# In silico mutagenesis of an antibody Fv against the ribonuclease P protein component

The target was the ribonuclease P protein component from Candidatus Uhrbacteria.

Target sequence: MLTRPHRLTATKDIEKVWKRGHYFSTPVFGLKILRTGAPVSRFAVVAGLQVHKRAVKRNLAKRRIREALRKHIMSIAPGFDSVITARAPIVGKSYAEIEETLVWALHKVGLLI

Starting antibody Fv, with heavy chain (HC) and light chain (LC) each numbered sequentially: VH: QVQLVQSGAEVKKPGESVKVSCKASGYTDFQQYIHWVRQAPGQGLEWMGWININYDKTQYNEKFKGRVTITADKSTSTAYMELSSLRSEDTAVYYCARAYMISEYWGQGTTVTVSS VL: DIQMTQSPSSLSASVGDRVTITCKASQNIYKFAAWYQQKPGKAPKLLISSDGKLQSGVPSRFSGSGSGTDFTLTISSLQPEDFATYFCQQDRIGLRTFGQGTKVEIK

A model of the two together, with the target as the first chain:
Amino acid sequence: MLTRPHRLTATKDIEKVWKRGHYFSTPVFGLKILRTGAPVSRFAVVAGLQVHKRAVKRNLAKRRIREALRKHIMSIAPGFDSVITARAPIVGKSYAEIEETLVWALHKVGLLI
Amino acid sequence: QVQLVQSGAEVKKPGESVKVSCKASGYTDFQQYIHWVRQAPGQGLEWMGWININYDKTQYNEKFKGRVTITADKSTSTAYMELSSLRSEDTAVYYCARAYMISEYWGQGTTVTVSS
Amino acid sequence: DIQMTQSPSSLSASVGDRVTITCKASQNIYKFAAWYQQKPGKAPKLLISSDGKLQSGVPSRFSGSGSGTDFTLTISSLQPEDFATYFCQQDRIGLRTFGQGTKVEIK
């Protein structure tokens, strides 16, 4: 799980990311990123019914994305709020592929340091 | 419009160093990865390394370890690649390329000739 | 270190032909392969980025496919302006590796 400073939770802050953020797509999730200038970067992870009808599958997808973020958090640039939205193809992917896709995406958007 | 303008051609002798500049214009908001890629005459592309200008972070191809240094000046949006202890095999066109999300923009190339 | 091996090293084809170039990675790179075109005396041009997207201004006759270790660039109907050298590039771990190139010549 992400530590408290890295959690994006306030509805108004999430809405700012949706309205103003830059979008980057991968096969297994979308990444919406807003520069805030804050001393830490924060993440929200979302998995709706379009990912899978069973909550256990949606919760597994969210948990795996959060674990990949936690593992790499010290290598992520500060000053951004991000919303990561799981996509249906994430179901059936290994943790390794989810982790590698996250690292690759963070590099492509310039957040991996 | 993003443009990368590289410094002019260089002629060097074995053992010398060369420093190529790459000035990026037209962008400031998201990260500025500058990659360096060289191409010897009649050969393919060889990745040398990158710099993230915003964080002054670099990675290098192990082949060039100890001989290549990539630096940047954020205030001028200029990256530099310095290759030391030059050999004739280092004769190549040296390109910078800006990676920007899914887009890439390439400089015009800088010819470096190493001859005795 | 991930190696990228292209085949063929060169080919000749006629205008209108379907051209296929393959690239094999030494390790699993998932879908993270990119494709470049280079004409003589010019910088390489990105055709297909490592997210699988065709770059702006690149004709739709160019397409990329594959995952894991085996990747393919296809030109569905070769045009005179498509004679060039083509490179694949892996982009999995931030350390880029190019294939050795495939020269496409028009008959």

Both the structures and the binding outcomes described here were computed from models, and none has been tested by experiment.

## 1. HC Tyr33→Phe and LC Phe32→Leu

The first mutant combined HC Tyr33→Phe in CDR-H1 with LC Phe32→Leu in CDR-L1. It underperformed the starting design in silico, so the starting design remained the running best. HC Tyr33 had hydrogen-bonded to target His107 and to the backbone of target Leu112; HC Phe33 kept only the packing against His107 and Gly110. LC Phe32 had lain against target Thr101 and Trp104, whereas LC Leu32 made no lasting contact. The loss of the tyrosine hydroxyl probably contributed, but the two mutations were not separated.

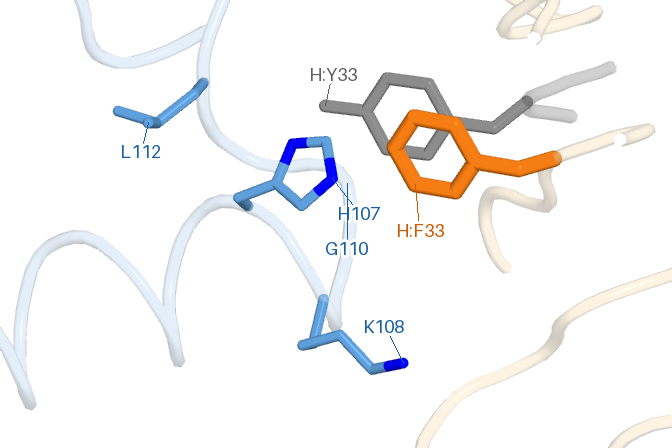
Close-up of HC Tyr33→Phe with target His107, Lys108, Gly110 and Leu112; the old side chain is gray, the new one orange and the target residues blue. The close-ups each come from a single predicted structure, whose polar contacts are dashed; the text follows the consensus of the predictions, so the two can differ.

## 2. HC Lys57→Arg, HC Met101→Leu and LC Ile93→Arg

This mutant carried HC Lys57→Arg in CDR-H2, HC Met101→Leu in CDR-H3 and LC Ile93→Arg in CDR-L3. By the model it was more likely to bind than the starting design, and it became the running best. HC Arg57 still rested on target Ile113, while HC Leu101 added target Phe24 to the existing contact with Val109. The clearest change was at LC 93, where isoleucine had only grazed target Glu100 and arginine formed salt bridges with Glu99 and Glu100. Opposite charges plausibly helped there, though no single mutation can be credited.

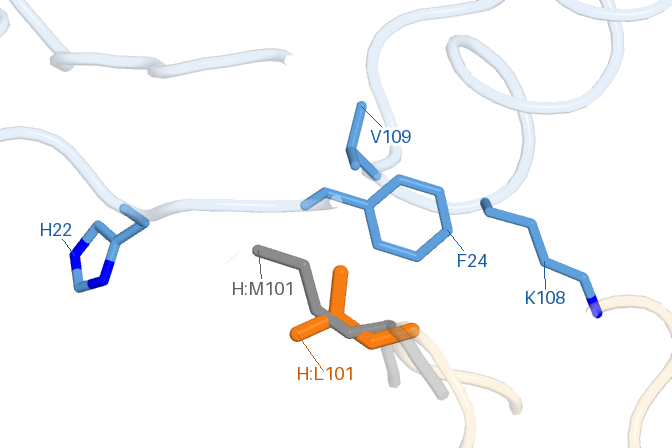
Close-up of HC Met101→Leu with target His22, Phe24, Lys108 and Val109.

## 3. HC Tyr33→Asn, LC Arg93→Ser and LC Gly94→Ser

HC Tyr33→Asn was tested together with LC Arg93→Ser and LC Gly94→Ser, both in CDR-L3. The modelled interaction became much weaker, and the running best was kept. HC Asn33 lost the tyrosine's hydrogen bonds and most of its contact with target His107 and Gly110. LC Ser93 could not replace the salt bridges to target Glu99 and Glu100, and LC Ser94 changed little. The whole binder also shifted in the model. Asparagine's lack of an aromatic ring probably mattered, but the shift blurs the part played by each mutation.

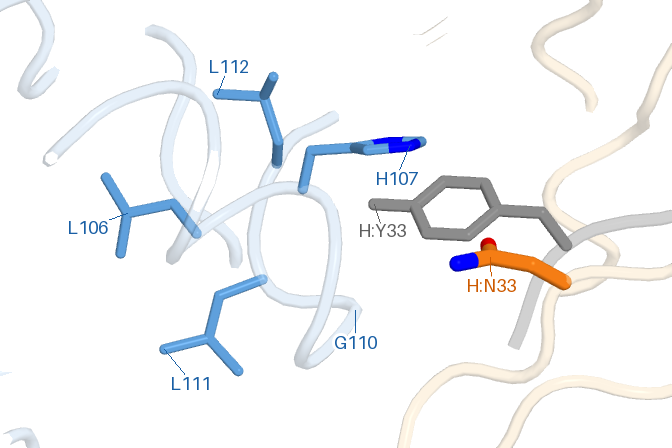
Close-up of HC Tyr33→Asn with target Leu106, His107, Gly110, Leu111 and Leu112.

## 4. LC Phe32→Asp, LC Ser50→Leu and LC Arg93→His

Three light-chain mutations were made here: LC Phe32→Asp in CDR-L1, LC Ser50→Leu in CDR-L2 and LC Arg93→His in CDR-L3. The mutant was far less likely to bind, by the model, and was not carried forward. In the running best, LC Phe32 lay on target Glu100, Thr101 and Trp104, LC Ser50 hydrogen-bonded to Trp104 and Lys108, and LC Arg93 paired with Glu99 and Glu100. The mutant's placement was too uncertain to read its new contacts. An acidic residue beside Glu100 would be expected to be unfavorable, but its share of the loss is unknown.

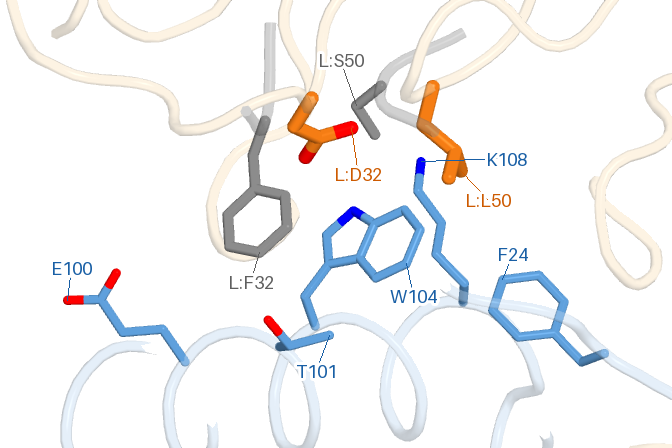
Close-up of LC Phe32→Asp and LC Ser50→Leu with target Phe24, Glu100, Thr101, Trp104 and Lys108.

## 5. HC Gln31→Phe and HC Ala99→Glu

HC Gln31→Phe in CDR-H1 was paired with HC Ala99→Glu in CDR-H3. The mutant performed on a par with the running best, which was left unchanged. HC Phe31 exchanged target Phe80 and Gly110 for His22 and Val109. HC Glu99, replacing an alanine without steady contacts, formed a salt bridge with target Lys108 and a hydrogen bond with His107. Meanwhile, HC Leu101 lost its contact with target Phe24. The new contacts may have been offset by such losses, but the model does not show why they brought no net gain.

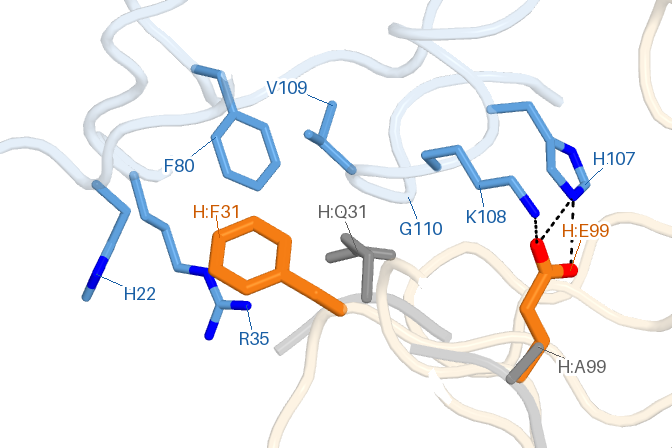
Close-up of HC Gln31→Phe and HC Ala99→Glu with target His22, Arg35, Phe80, His107, Lys108, Val109 and Gly110.

## 6. HC Tyr55→Ile and LC Ser50→His

The next mutant joined HC Tyr55→Ile in CDR-H2 to LC Ser50→His in CDR-L2. No real difference in predicted binding emerged, and the running best stood. HC Tyr55 had touched target Ala77, Pro78 and Ile113 and hydrogen-bonded to the backbone of Pro78; HC Ile55 made only slight contacts. LC His50 stayed against target Trp104 but exchanged the serine's hydrogen bonds for one to the backbone of Ser25. That new contact may have balanced the weaker packing at HC 55, although the pair was never separated.

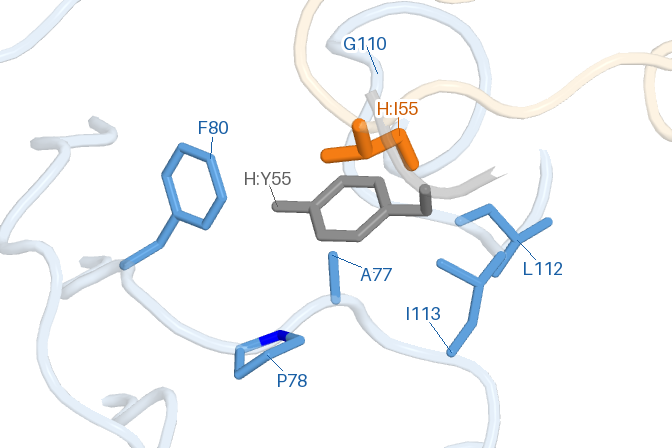
Close-up of HC Tyr55→Ile with target Ala77, Pro78, Phe80, Gly110, Leu112 and Ile113.

## 7. HC Leu101→Tyr, LC Ser50→Phe and LC Arg92→Lys

HC Leu101→Tyr, LC Ser50→Phe and LC Arg92→Lys were introduced together. In silico the mutant neither outperformed nor underperformed the running best, so none of the mutations was retained. HC Tyr101 kept the contacts with target Phe24 and Val109 and added His22. LC Phe50 gave up hydrogen bonds to target Trp104 and Lys108 but spread over Thr26, Pro27 and Trp104. LC Lys92 touched Glu100 without the arginine's salt bridge. Added aromatic contact may have compensated for lost polar contact, an inference the combined result cannot confirm.

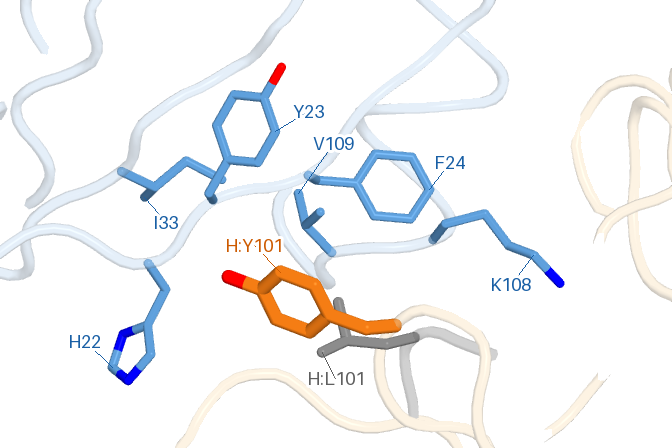
Close-up of HC Leu101→Tyr with target His22, Tyr23, Phe24, Ile33, Lys108 and Val109.

## 8. HC Ile102→Tyr and LC Asp51→Phe

HC Ile102→Tyr in CDR-H3 was combined with LC Asp51→Phe in CDR-L2. The modelled interaction became stronger, and this mutant replaced the running best. HC Ile102 had made only marginal contact with target Phe24; HC Tyr102 lay on Phe24 and Trp104 and hydrogen-bonded to the backbone of Ser25. LC Phe51 retained the aspartate's contact with Trp104 and added Pro27. Two larger aromatic side chains probably suited this nonpolar patch, but their separate contributions remain unresolved.

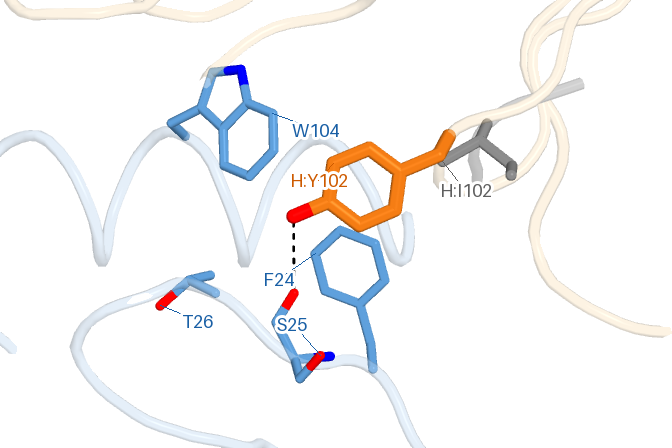
Close-up of HC Ile102→Tyr with target Phe24, Ser25, Thr26 and Trp104.

## 9. HC Gln31→Arg, LC Phe32→Tyr and LC Gly94→Ser

This mutant contained HC Gln31→Arg, LC Phe32→Tyr and LC Gly94→Ser. It was less likely to bind than the running best, by the model, and was set aside. HC Arg31 moved from target Phe80 and Gly110 to His22 and Val109. LC Tyr32 gained a hydrogen bond to Thr101 but lost packing there, while LC Ser94 remained peripheral. Elsewhere, HC Tyr33 lost its hydrogen bond to the backbone of Leu112. That loss may have contributed, but the contacts do not identify a culprit.

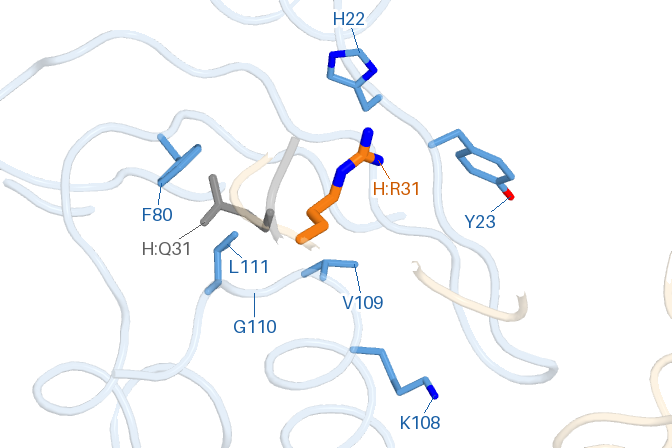
Close-up of HC Gln31→Arg with target His22, Tyr23, Phe80, Lys108, Val109, Gly110 and Leu111.

## 10. HC Arg57→Glu, HC Tyr102→Phe and LC Phe32→Tyr

HC Arg57→Glu, HC Tyr102→Phe and LC Phe32→Tyr were tried together. The mutant underperformed the running best by a wide margin in silico, and the latter was retained. HC Glu57 still met target Ile113. HC Phe102 kept its packing on Phe24 and Trp104 but, lacking a hydroxyl, lost the hydrogen bond to the backbone of Ser25. LC Tyr32 gained hydrogen bonds around Glu100 and Thr101. The lost bond may explain part of the decline; the contacts do not account for its size.

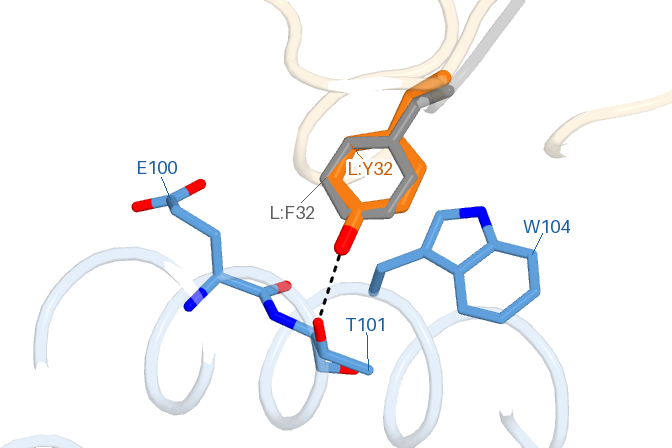
Close-up of LC Phe32→Tyr with target Glu100, Thr101 and Trp104.

## 11. LC Phe32→Trp, LC Arg92→Ser and LC Arg96→Leu

Three more light-chain mutations followed: LC Phe32→Trp, LC Arg92→Ser and LC Arg96→Leu. The modelled interaction was much weaker, leaving the running best in place. LC Trp32 still covered target Glu100, Thr101 and Trp104. LC Ser92, however, lost the arginine's salt bridge with Glu100, and LC Leu96 removed a positive charge near Lys108 without gaining a steady contact. HC Leu101 and HC Tyr102 also lost packing. The missing salt bridge was a likely contributor, but not an isolated cause.

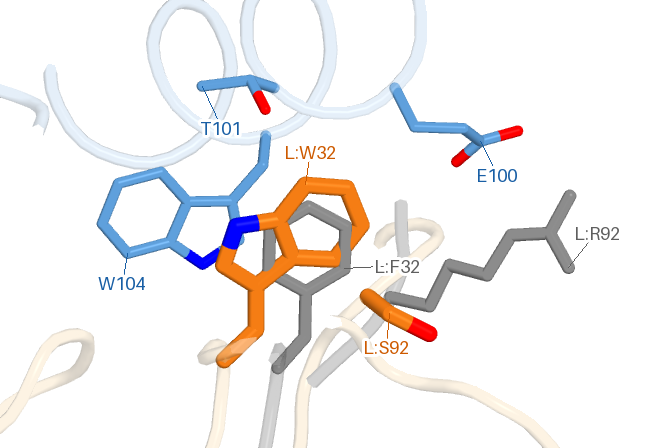
Close-up of LC Phe32→Trp and LC Arg92→Ser with target Glu100, Thr101 and Trp104.

## 12. HC Gln31→Phe, HC Asn52→Phe and HC Asn54→Asp

HC Gln31→Phe returned in CDR-H1, now with HC Asn52→Phe and HC Asn54→Asp in CDR-H2. This mutant outperformed the running best in silico and took its place. HC Phe31 lay on target His22 and Val109, and HC Phe52 exchanged a hydrogen bond to the backbone of Gly110 for packing against that glycine. HC Asp54 turned slight contact with Arg35 into a salt bridge. Charge pairing probably favored the aspartate, although the gain belonged to all three mutations together.

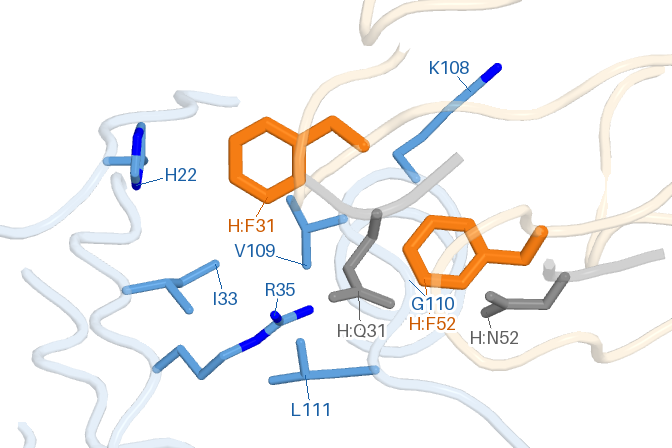
Close-up of HC Gln31→Phe and HC Asn52→Phe with target His22, Ile33, Arg35, Lys108, Val109, Gly110 and Leu111.

## 13. HC Asp54→Glu, LC Phe32→Thr and LC Arg96→Asp

HC Asp54→Glu was combined with LC Phe32→Thr and LC Arg96→Asp. By the model this mutant was far less likely to bind, and the running best did not change. HC Glu54 preserved the salt bridge with target Arg35. LC Thr32 reached only Trp104, losing Glu100 and Thr101, and LC Asp96 found no steady partner despite lying near Lys108. The smaller, nonaromatic threonine plausibly weakened the light-chain contact, but its effect was not isolated.

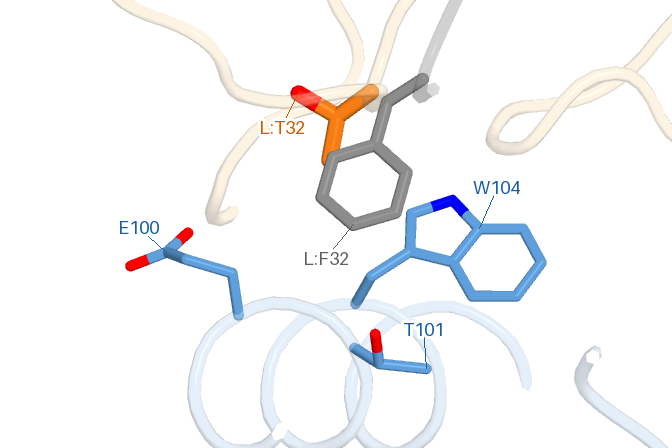
Close-up of LC Phe32→Thr with target Glu100, Thr101 and Trp104.

## 14. HC Phe30→Asp and LC Ser50→Met

HC Phe30→Asp in CDR-H1 accompanied LC Ser50→Met in CDR-L2. The modelled interaction weakened greatly, and neither mutation was kept. HC Phe30 had covered target His22 and Arg35; HC Asp30 made only faint contact with Arg35. LC Met50 maintained the serine's contact with Trp104. The loss of a large aromatic surface at HC 30 was the more visible change and probably mattered, despite aspartate's charge being opposite to that of Arg35.

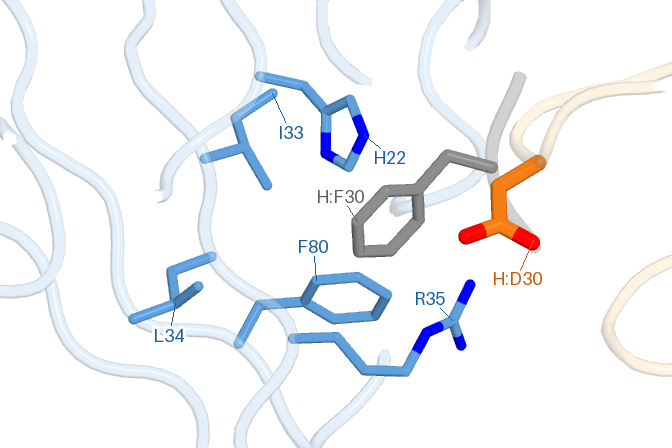
Close-up of HC Phe30→Asp with target His22, Ile33, Leu34, Arg35 and Phe80.

## 15. HC Asp29→Ser, HC Tyr55→Asn and LC Arg93→Lys

HC Asp29→Ser, HC Tyr55→Asn and LC Arg93→Lys formed the next mutant. Its predicted binding was essentially level with that of the running best, which was retained. HC 29 had no steady target contact before or after. HC Asn55 gave up packing on target Phe80 for slight contact with Gly110, and LC Lys93 lost both the salt bridge with Glu100 and the packing on Val103. These visible losses carried no clear net penalty, and the contacts do not explain why.

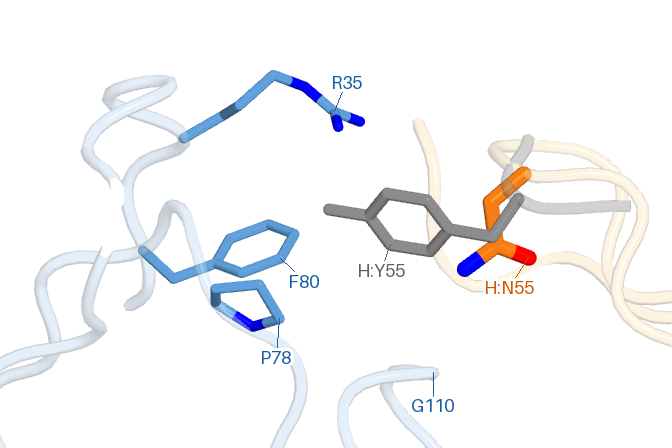
Close-up of HC Tyr55→Asn with target Arg35, Pro78, Phe80 and Gly110.

## 16. HC Phe31→Tyr and HC Leu101→Met

HC Phe31→Tyr was paired with HC Leu101→Met. The mutant underperformed in silico, so the running best persisted. HC Tyr31 left target His22 and Val109 for Phe80. HC Met101 kept Phe24 and gained contact with Val109, along with backbone hydrogen bonding to Lys108. The more polar tyrosine may have suited the site at HC 31 less well, but the apparent gains at HC 101 leave the result only partly explained.

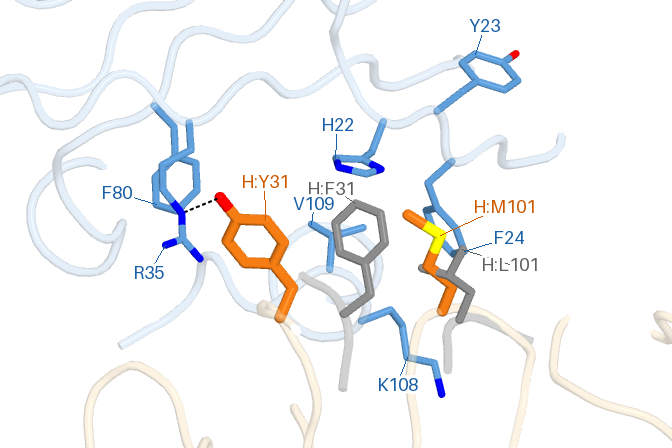
Close-up of HC Leu101→Met and HC Phe31→Tyr with target His22, Tyr23, Phe24, Arg35, Phe80, Lys108 and Val109.

## 17. HC Tyr55→Trp, LC Tyr30→Leu and LC Gly94→Gln

The last mutant brought together HC Tyr55→Trp, LC Tyr30→Leu and LC Gly94→Gln. It was far less likely to bind than the running best, by the model, and was rejected. HC Trp55 touched target Arg35, Phe80, Gly110 and Leu111, and LC Gln94 gained contacts with His107 and Leu112. LC Leu30, by contrast, lost Glu97, and LC Arg93 no longer packed on Val103. Trp55's greater bulk may have disturbed the fit, but the contacts alone do not explain so large a decline.

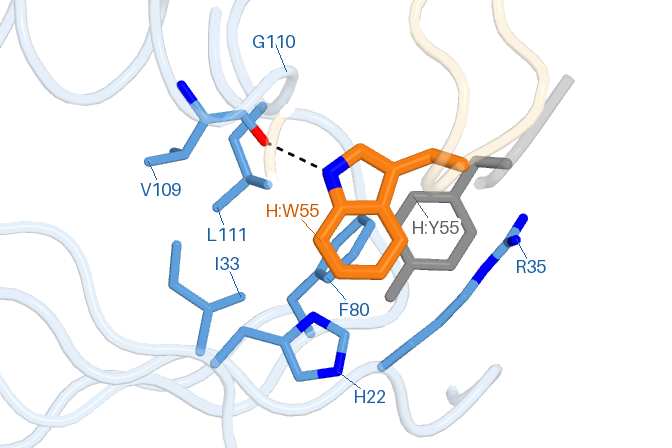
Close-up of HC Tyr55→Trp with the old binder laid onto the new pose, showing target His22, Ile33, Arg35, Phe80, Val109, Gly110 and Leu111.

## The overall best design

The overall best was the mutant from section 12, which also carried the mutations adopted in sections 2 and 8. It was predicted to bind far better than the starting design.

Final design: VH: QVQLVQSGAEVKKPGESVKVSCKASGYTDFFQYIHWVRQAPGQGLEWMGWIFIDYDRTQYNEKFKGRVTITADKSTSTAYMELSSLRSEDTAVYYCARAYLYSEYWGQGTTVTVSS VL: DIQMTQSPSSLSASVGDRVTITCKASQNIYKFAAWYQQKPGKAPKLLISSFGKLQSGVPSRFSGSGSGTDFTLTISSLQPEDFATYFCQQDRRGLRTFGQGTKVEIK

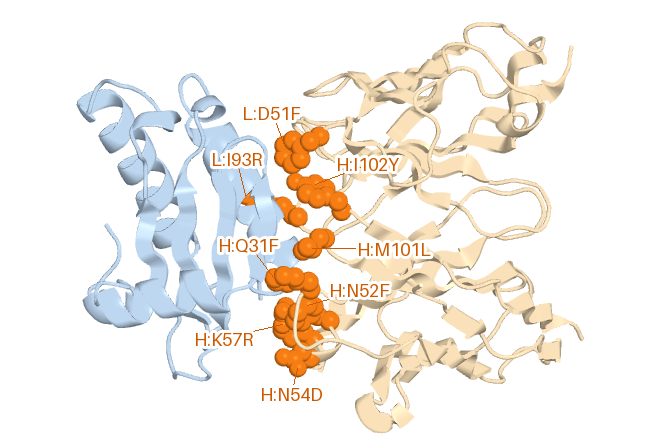
The whole final complex, with the target pale blue, the binder pale orange and the side chains that differ from the start shown as orange spheres.

## What this target wants from a binder

The predictions favor an aromatic heavy-chain surface. HC Tyr33 should keep both its ring and its hydroxyl near target His107: phenylalanine and asparagine accompanied losses. HC Phe30 covers His22 and Arg35, and aspartate there coincided with a large decline. Phenylalanine at HC 31 fared better than arginine or tyrosine in the combinations tried, while HC Tyr102 suits Phe24, Trp104 and the backbone of Ser25.

On the light chain, Phe32 is the safest choice beside Glu100, Thr101 and Trp104; every replacement appeared in a weaker mutant, though never alone. LC Phe51 adds useful nonpolar contact with Pro27 and Trp104.

Charge should complement the target: HC Asp54 faces Arg35, and LC Arg92 faces Glu100. LC Arg93 can also pair with Glu100, but lysine was tolerated in one combination without that contact. Removing LC Arg96's like charge near Lys108 brought no visible rescue.

HC 55 and LC 50 accept some variety, but tryptophan at the former and leucine or methionine at the latter appeared in much weaker mutants. The predictions advise against losing key aromatic rings or assuming that more contacts mean stronger binding. Because most mutations were tested in company, these remain preferences to examine singly, not established rules.